User: How does an antibody grip a site where greasy side chains lie beside loops full of charges and backbone groups that need hydrogen bonds? The target is a FeS cluster biogenesis domain-containing protein from Gemella.

Target: MKFTFTDSAIEYILKQINKFDEITYDIIIDYADGNSPYNENISGCHCQVYDKYRVLIVSKNDVNIKWSKYDKQVESNLGSVYFPSYYDMMFDKNNVFDYKDFTLNLKSEAGIIADQVQLIIKL

Starting antibody Fv: VH: QVQLVQSGAEVKKPGASVKVSCKGSGYTFISYVIHWVRQAPGQRLEWIGEIVPPRGKAKYNQKFKGRVTLTVDISASTAYMELSSLRSEDTAVYYCARLTKKRLYFIWGQGTLVTVSS VL: DVVMTQSPLSLPVTPGEPASISCRSSQSLPPILVLLFFNWYLQKPGQSPQLLIYGLSNRASGVPDRFSGSGSGTDFTLKISRVEAEDVGVYYCMQLTFTTPTFGQGTKVEIK

Co-folded model of the target and the binder:
């Protein structure tokens, strides 16, 4: 399984990261559910919020993340990517994040996986 | 003052192992990533790997083919690099380095000479 | 991995004259990555490497303004406008991207 970020996605994400004092990070890619970390901005309607692909930019030294949940690791052109092995079916063989029209999206060889991917930065 | 103090020089025979220590002071040890880099005589600096202290997670240069192990002792604010199955080409100065958080560069330890000879 | 290639590897200089060190990456480095992750180090004889330039062109604390860094894409340059005796040592370019950090081979600057 491979994750790639287009140049526009890299530029956008790194521009956001550069606003922080601490920019040593790892990447988490998940599909949000009720147990997802940093999900506190999601309230009211649980069904609407829980079904979203996410890219989390977190400190390498983050102590609030249960890293055992994110038990798969691959290298990407934006850094080390961690994701849950039990979400393998939620991704394809080659997954591409692109930033276009002010939104981050996820595509694969099979087409568009998600029109809007949530970016969360906790640095 | 941020300081990385490494263990002293070592002389080893081929096939042995060496364990180099790197004690950090003047900063919060668990908040920073520790890298290891070596320099053989007359050669370029070569990255060995990194370790993230609160997770104990290490990432290695593939060139070492499982011969290197990085560990930390958080209570002692100390990182360790162990290199096994030593060869003469492993003769080098071994550095630990702390990655800064905002301006991404290294703050280096003083180096540890490891000499591998028969 | 990104391979960093320096030239020259040996640079004898006359004090007071300019010097220039080239560093070339095996693949193009986007501008945002260069500003975050591209550095120059000086290793004086018998010492560990010391930061000289960070983020392409920013001098580290205490580094004289005769040192300047520039470049883009695959081609990067460290310039010394007037070499002094204390500038001797080995200069390294380094990239620290999301992947494996890599260094150039080093350029040994010495007084002739």
């Amino acid at each position: 399984m491979k994750f790639t970020f287009t140049d526009s996605a890299i530029e956008y994400i790194l521009k956001q990261i550069n606003k922080f004092d601490e920019i040593t990070y790892d990447i988490i890619i998940d599909y949000a559910d009720g147990n997802s970390p940093y999900n506190e901005n999601i309230s009211g309607c649980h069904c609407q919020v829980y079904d979203k692909y996410r890219v989390l930019i977190v400190s390498k030294n983050d102590v609030n993340i249960k890293w055992s949940k994110y038990d798969k690791q691959v290298e990407s052109n934006l850094g080390s990517v961690y994701f849950p092995s039990y979400y393998d079916m939620m991704f394809d063989k080659n997954n591409v994040f692109d930033y276009k029209d002010f939104t981050l999206n996820l595509k694969s060889e099979a087409g568009i996986i998600a029109d809007q991917v949530q970016l969360i930065i906790k640095l | 003052q941020v300081q990385l103090v490494q263990s002293g020089a070592e002389v080893k025979k081929p096939g042995a192992s060496v364990k180099v220590s790197c004690k950090g002071s003047g900063y919060t040890f668990i908040s920073y990533v520790i890298h290891w880099v070596r320099q053989a005589p007359g050669q370029r600096l070569e990255w060995i790997g990194e370790i993230v202290p609160p997770r104990g997670k290490a990432k290695y240069n593939q060139k070492f083919k499982g011969r290197v192990t990085l560990t930390v002792d958080i209570s002692a604010s100390t990182a360790y690099m162990e290199l096994s199955s030593l060869r003469s080409e492993d003769t080098a100065v071994y550095y630990c380095a702390r990655l800064t958080k905002k301006r991404l560069y290294f703050i280096w330890g003083q180096g540890t000479l490891v000499t591998v000879s028969s | 991995d990104v391979v960093m290639t320096q030239s020259p590897l040996s640079l004898p200089v006359t004090p007071g004259e300019p010097a220039s060190i080239s560093c070339r990456s095996s693949q193009s480095l986007p501008p945002i990555l260069v500003l975050l992750f591209f550095n120059w180090y000086l290793q004086k004889p018998g010492q560990s490497p010391q930061l000289l330039i960070y983020g392409l062109s920013n001098r580290a604390s205490g580094v004289p303004d005769r040192f300047s860094g520039s470049g883009s894409g695959t081609d990067f340059t460290l310039k010394i406008s007037r070499v002094e005796a204390e500038d001797v040592g080995v200069y390294y370019c380094m990239q620290l991207t999301f992947t494996t950090p890599t260094f150039g081979q080093g350029t040994k600057v010495e007084i002739k």

Reply: It has to cover the nonpolar surface while offering polar groups partners for the water they lose. Every structure and binding effect here is a computed estimate awaiting experimental confirmation. Numbering is sequential along each chain. Antibody residues are labelled heavy or light, and all others belong to the target.

User: Heavy Lys57 hydrogen-bonds to Gln73, heavy Lys59 and Lys101 form salt bridges with Glu75 and Glu22 respectively, and light Ile32 touches Leu14. Is heavy K57P + K59R + K101S with light I32V likely to hurt the interaction?

Reply: Yes, predicted binding falls sharply, and no reliable bound structure emerges. Serine gives up a charge and proline may distort CDR-H2, but these effects cannot be separated. The start remains the working design.

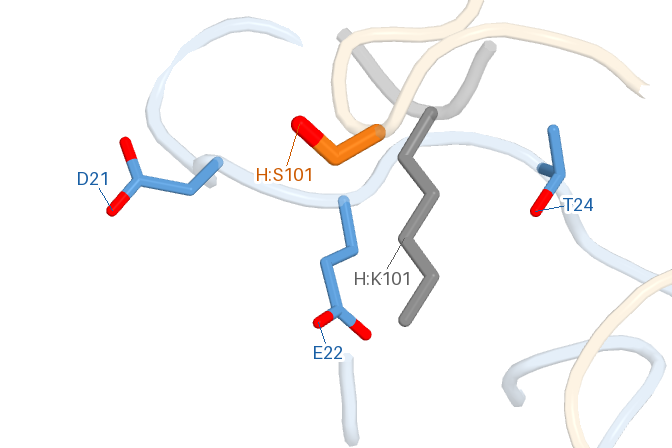
Heavy K101S is overlaid on the earlier pose near Asp21, Glu22 and Thr24, with the old side chain gray, the new orange and target residues blue. Here and below, any dashes link polar atoms that lie close in one sampled model; only those that persist from model to model count as bonds in the text.

User: Heavy Tyr32 grazes Asn61, heavy Leu104 meets Ile23, light Leu36 meets Leu14, and light Phe98 covers Leu14 and Asn77 through Gly79. Is heavy Y32W + L104Y with light L36Y + F98E tighter or looser than the working design?

Reply: Much looser in the prediction, with no dependable placement, so it is dropped. Burying glutamate against leucines is probably costly, and the larger rings may crowd the interface.

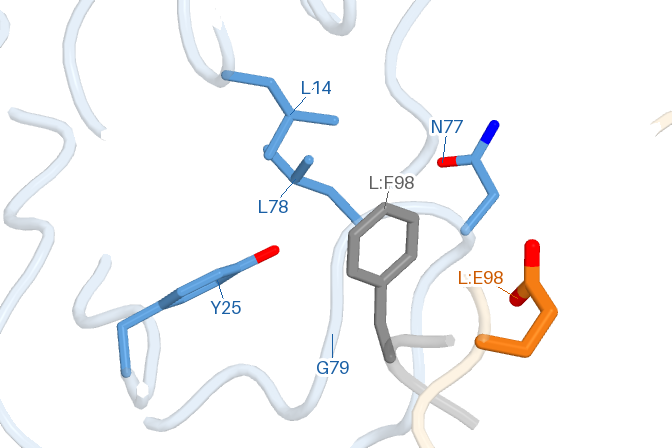
Light F98E is overlaid on the earlier pose beside Leu14, Asn77 and Leu78.

User: Heavy Arg55 pairs with Asp26, lies against Trp67 and hydrogen-bonds to Tyr82 and the Lys60 backbone. Heavy Val52 touches Lys60 and Asn61, while light Leu36 and Phe98 share Leu14. Would heavy V52P + R55L with light L36I + F98L be preferred?

Reply: No, the working design is expected to bind far better. The variant's geometry is uncertain, but leucine cannot supply arginine's charge or side-chain hydrogen bonds, which may contribute.

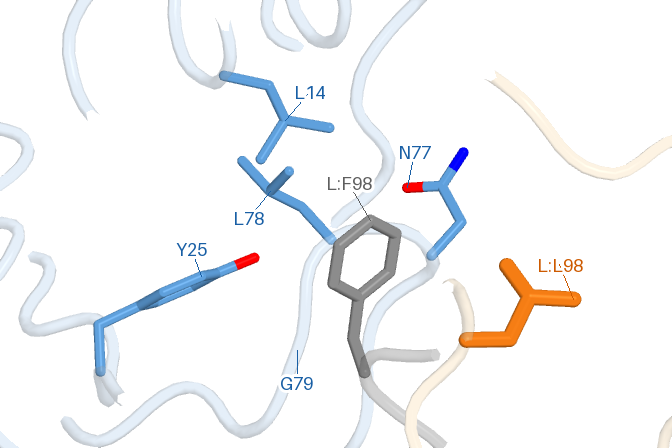
Light F98L is superimposed on the earlier pose near Leu14, Tyr25 and Leu78.

User: The heavy Ile30 backbone bonds to Asn61, and heavy Leu99 rests on Thr24. Changing these along with the same arginine and phenylalanine gives heavy I30L + R55G + L99Y with light F98L. Is that a stronger or a weaker binder?

Reply: A far weaker one by prediction, without a credible complex, and it is discarded. Glycine removes the side chain reaching Asp26, and leucine may cover less than phenylalanine, though neither is tested alone.

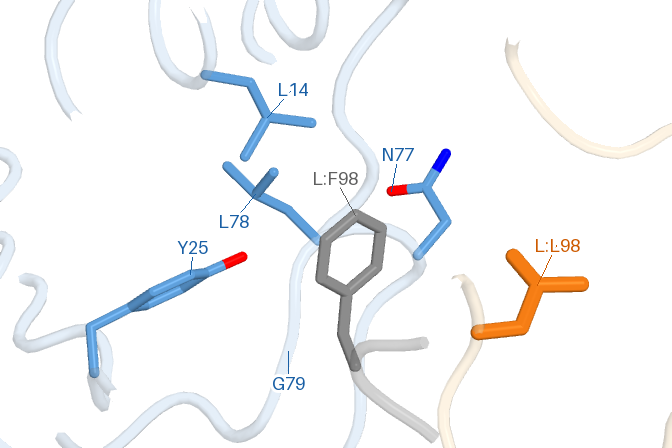
Light F98L is overlaid on the earlier pose beside Asn77, Leu78 and Gly79.

User: Heavy R55K + L104P with light L36I + F98Y alters the contacts at Asp26, Ile23 and Leu14. Is it likely to hurt?

Reply: Yes, modelled binding suffers badly and the pose is unresolved, so nothing carries forward. Lysine keeps the charge but lacks arginine's flat hydrogen-bonding head. The proline in CDR-H3 or the light mutations could equally be responsible.

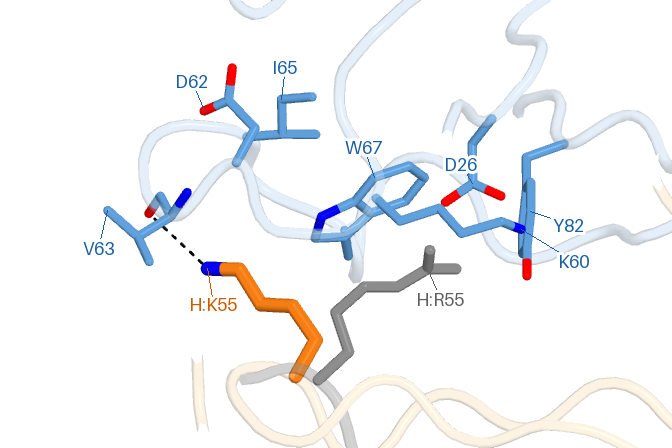
Heavy R55K appears among Asp26, Lys60, Trp67 and Tyr82.

User: In CDR-H3, heavy Lys102 hydrogen-bonds to the backbones of Asn18 and Phe20 and leans on Asp21. Is heavy K102I tighter or looser?

Reply: Far looser, as computed, so lysine stays. This mutation alone leaves no trustworthy bound arrangement. Lysine probably reaches backbone carbonyls at the end of the target's helix, which a short, nonpolar isoleucine cannot satisfy.

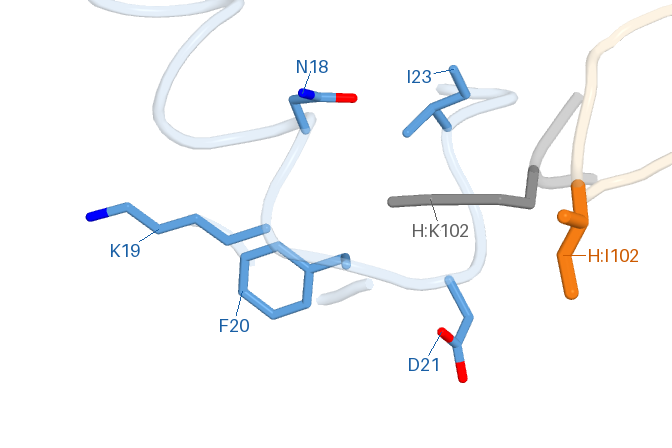
Heavy K102I is shown beside Asn18, Phe20 and Asp21.

User: Heavy Pro54 touches Asn61, heavy Leu99 touches Thr24, and light Phe98 lies against Leu14 and Leu78. Would heavy P54E + L99F with light F98S be preferred?

Reply: No, the predictions strongly favor the working design and cannot place this one reliably. Serine may leave the leucines uncovered, while losing proline could loosen CDR-H2.

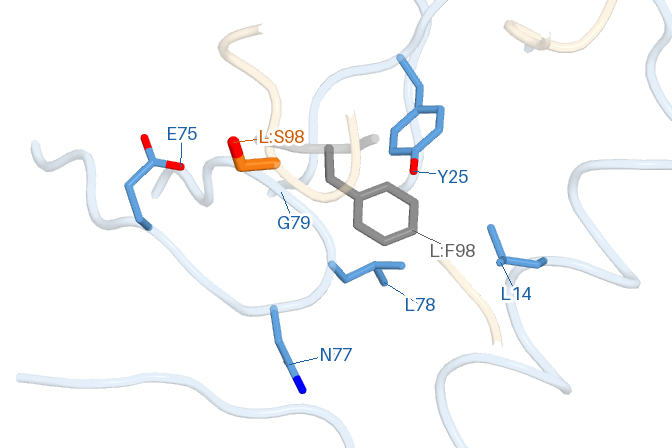
Light F98S is shown near Leu14, Asn77 and Leu78.

User: Heavy Lys57, in CDR-H2, hydrogen-bonds to Gln73. Does heavy K57A make a stronger or a weaker binder?

Reply: A stronger one by prediction, and it becomes the working design. Alanine makes no lasting target contact, so contacts do not explain the gain. Perhaps restraining a long side chain costs more than this hydrogen bond repays.

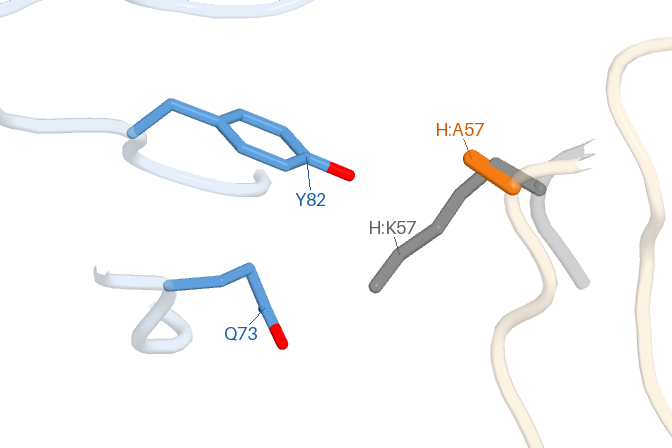
Heavy K57A is shown with Gln73 and Tyr82.

User: Heavy Tyr32 and light Leu35 skim Asn61 and Asn18 respectively, heavy Arg55 pairs with Asp26, and heavy Lys102 bonds to the target's backbone. Is heavy Y32G + R55Q + K102H with light L35T likely to hurt?

Reply: Yes, the expected loss is large, with no convincing pose, and the design is set aside. Glutamine and histidine offer less reach and little or no charge, plausibly weakening both polar anchors.

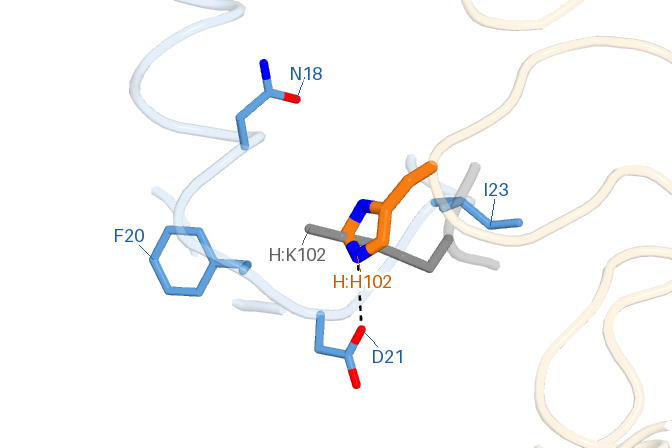
Heavy K102H appears near Asn18, Phe20 and Asp21.

User: Heavy Ala57 has no regular partner on the target. Is heavy A57Y tighter or looser than the working design?

Reply: Looser in the prediction, so alanine stays. Tyrosine restores a hydrogen bond to Gln73 and rests against Tyr82, but added contacts need not mean added affinity. As with lysine, ordering a large side chain and stripping its water may outweigh the benefit.

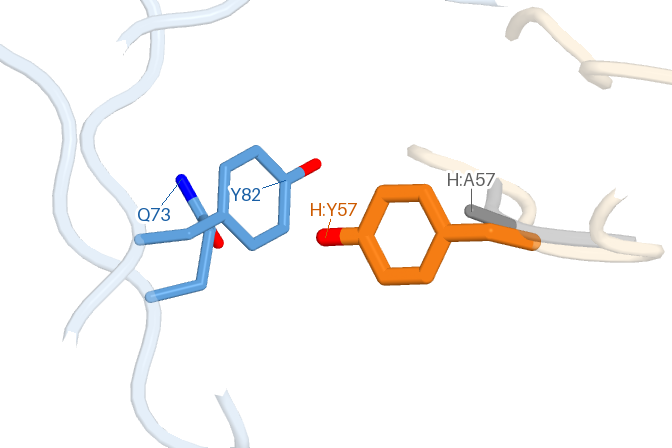
Heavy A57Y is shown with Gln73 and Tyr82.

User: Heavy Lys101 pairs with Glu22 and bonds backbone to backbone with Ile23, which heavy Leu104 also touches. Heavy Tyr32 and light Leu35 only brush the target. Would heavy Y32V + K101G + L104I with light L35R be preferred?

Reply: No, the working design is predicted to bind much better, and the variant's placement is unclear. Glycine may slacken CDR-H3, and isoleucine's branching may fit poorly against Ile23.

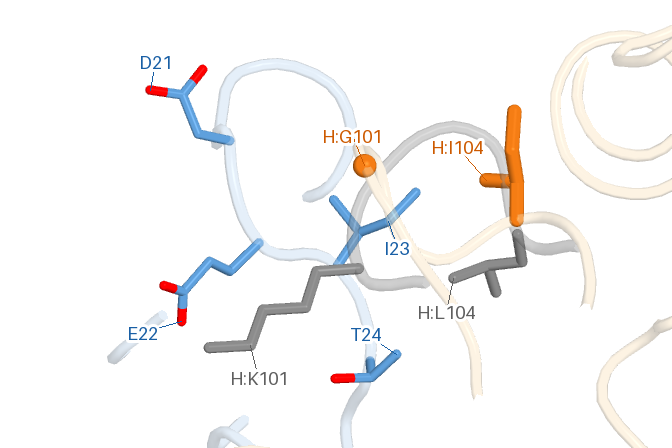
Heavy K101G + L104I is overlaid on the earlier pose near Glu22 and Ile23.

User: Heavy R55L + K102V with light F98H replaces partners of Asp26, the Asn18 backbone and Leu14 respectively. Is it stronger or weaker?

Reply: Much weaker, as modelled, with no settled pose, and it is not kept. Placing nonpolar groups at polar sites and a polar ring against leucine probably mismatches both kinds of surface.

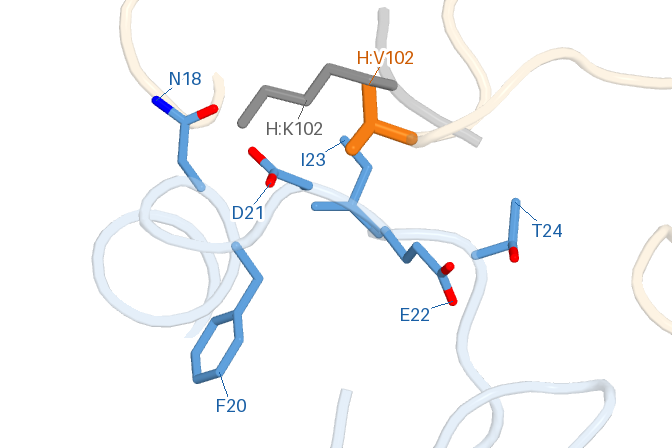
Heavy K102V is overlaid on the earlier pose near Asn18, Phe20 and Asp21.

User: Heavy Val33 touches Lys60, heavy Leu99 touches Thr24, and light Phe98 meets Leu14, Asn77 and Leu78. Is heavy V33I + L99R with light F98W likely to hurt?

Reply: Yes, predicted binding drops steeply, so the working design stands. Tryptophan adds Ile10, Gly79 and a hydrogen bond to the Asn77 backbone, isoleucine adds Thr24, and arginine only grazes Thr24. These contacts hardly explain the loss, though another positive charge in an already basic CDR-H3 may be costly.

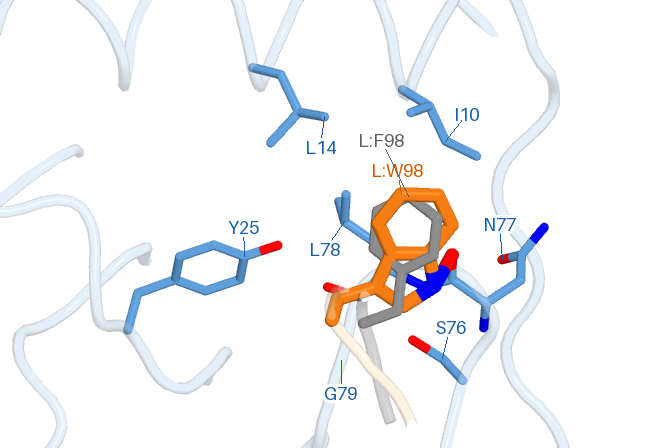
Light F98W appears among Ile10, Leu14, Asn77 and Leu78.

User: Heavy Ile30 bonds to Asn61 through its backbone, while light Leu29 and Pro30 in CDR-L1 have no stable target contacts. Is heavy I30T with light L29F + P30L tighter or looser?

Reply: Tighter by prediction, and all three mutations join the working design. Heavy Thr30 keeps the backbone bond and light Phe29 finds no steady partner. Light Leu30 reaches Asp7 and Ile10, and light Ile32 gains Glu11. Broader coverage of the target's helix is a plausible reason, although no mutation is isolated.

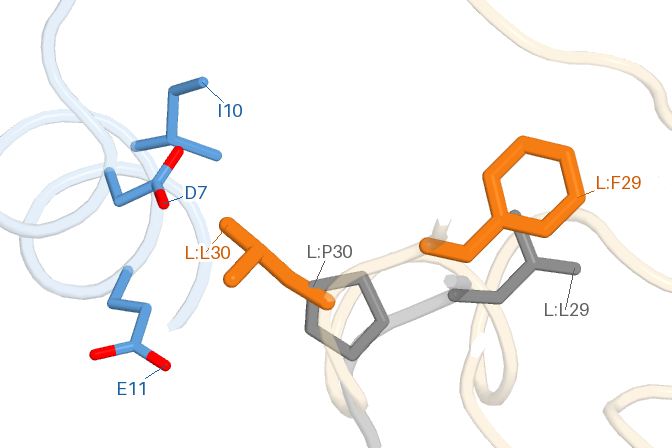
Light L29F + P30L is shown with Asp7, Ile10 and Glu11.

User: Heavy Leu99 rests on Thr24, heavy Thr100 grazes it, and heavy Arg103 and Tyr105 lack persistent target contacts. Would heavy L99D + T100Y + R103L + Y105F be preferred?

Reply: Yes, it is expected to bind better and becomes the working design. Among the new residues, only heavy Asp99 even brushes the target, at Thr24. However, heavy Lys102 gains hydrogen bonds to Asn18 and the Asp21 backbone. Heavy Lys101 trades its Glu22 salt bridge for contact with Asp21, and heavy Pro54 loses Val63. The mutations may together reposition CDR-H3 or ease repulsion within it.

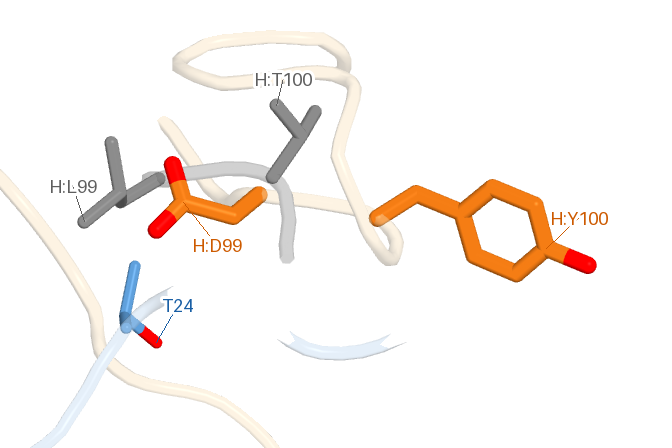
Heavy L99D + T100Y is shown with Thr24.

User: Heavy Leu103 and Phe106 make no regular target contact, while light Leu30 now touches Asp7, Ile10 and Glu11. Is heavy L103P + F106G with light L30P stronger or weaker?

Reply: Far weaker in the prediction, so it is dropped. Light Pro30 loses the helix contacts and light Ile32 loses Glu11, although heavy Lys101 touches Glu22 again. That fits a role for helix coverage, but proline and glycine could also destabilize CDR-H3.

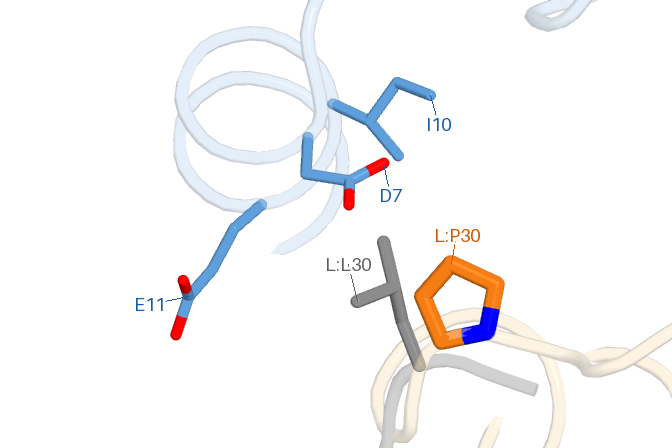
Light L30P is shown with Asp7, Ile10 and Glu11.

User: Light Leu96, in CDR-L3, has no consistent target contact. Is light L96F likely to hurt?

Reply: No, predicted binding stays about the same, and the working design keeps leucine. The new ring finds no target partner either, which may explain the tolerance, though light Phe98 loses contact with Gly79.

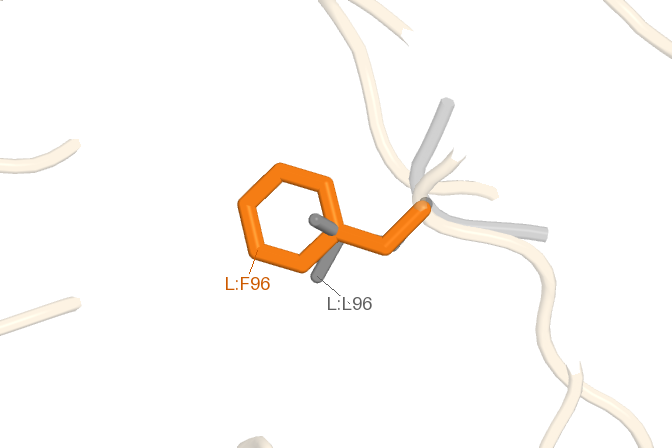
Light L96F is shown with no target residue close enough to draw.

User: Which design is best overall?

Reply: The one carrying heavy I30T + K57A + L99D + T100Y + R103L + Y105F and light L29F + P30L. It is predicted to bind far better than the start, with a confidently modelled interface.

Final sequence: VH: QVQLVQSGAEVKKPGASVKVSCKGSGYTFTSYVIHWVRQAPGQRLEWIGEIVPPRGAAKYNQKFKGRVTLTVDISASTAYMELSSLRSEDTAVYYCARDYKKLLFFIWGQGTLVTVSS VL: DVVMTQSPLSLPVTPGEPASISCRSSQSFLPILVLLFFNWYLQKPGQSPQLLIYGLSNRASGVPDRFSGSGSGTDFTLKISRVEAEDVGVYYCMQLTFTTPTFGQGTKVEIK

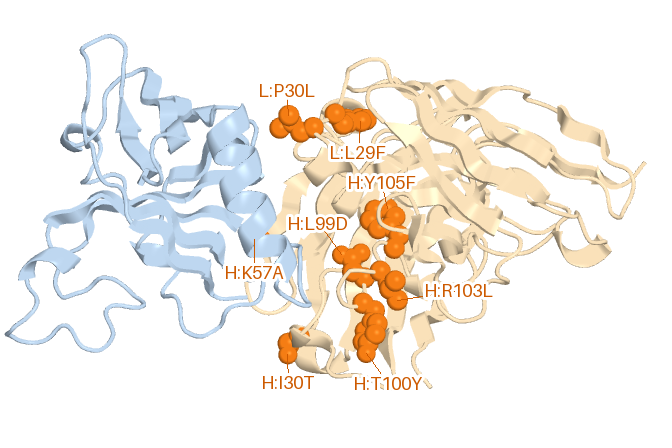
The final complex shows the target in pale blue and the binder in pale orange, with side chains that differ from the start as orange spheres.

User: What does this target want from a binder?

Reply: The predictions favor polar anchors on the heavy chain and nonpolar coverage from the light chain. Heavy Lys102 has the most direct support, offering a long, charged hydrogen-bond donor near Asn18 and Asp21. Heavy Arg55 suits Asp26, Trp67 and Tyr82, while light Phe98 lays a nonpolar ring against Leu14 and Leu78. Every design replacing either fares much worse, though always with other mutations present. Heavy Glu50 pairs with Lys60 but is never varied.

Hydrophobic side chains at light 30, 32, 33 and 36 cover the target's helix, and heavy Leu104 and light Phe37 cover Ile23. Heavy 57 does better with small alanine than with lysine or tyrosine, and CDR-H3 may benefit from less positive charge around its anchoring lysine. The predictions argue against shortening or neutralizing the anchors, putting polar groups against the leucine patch, or adding bulk merely to gain contacts.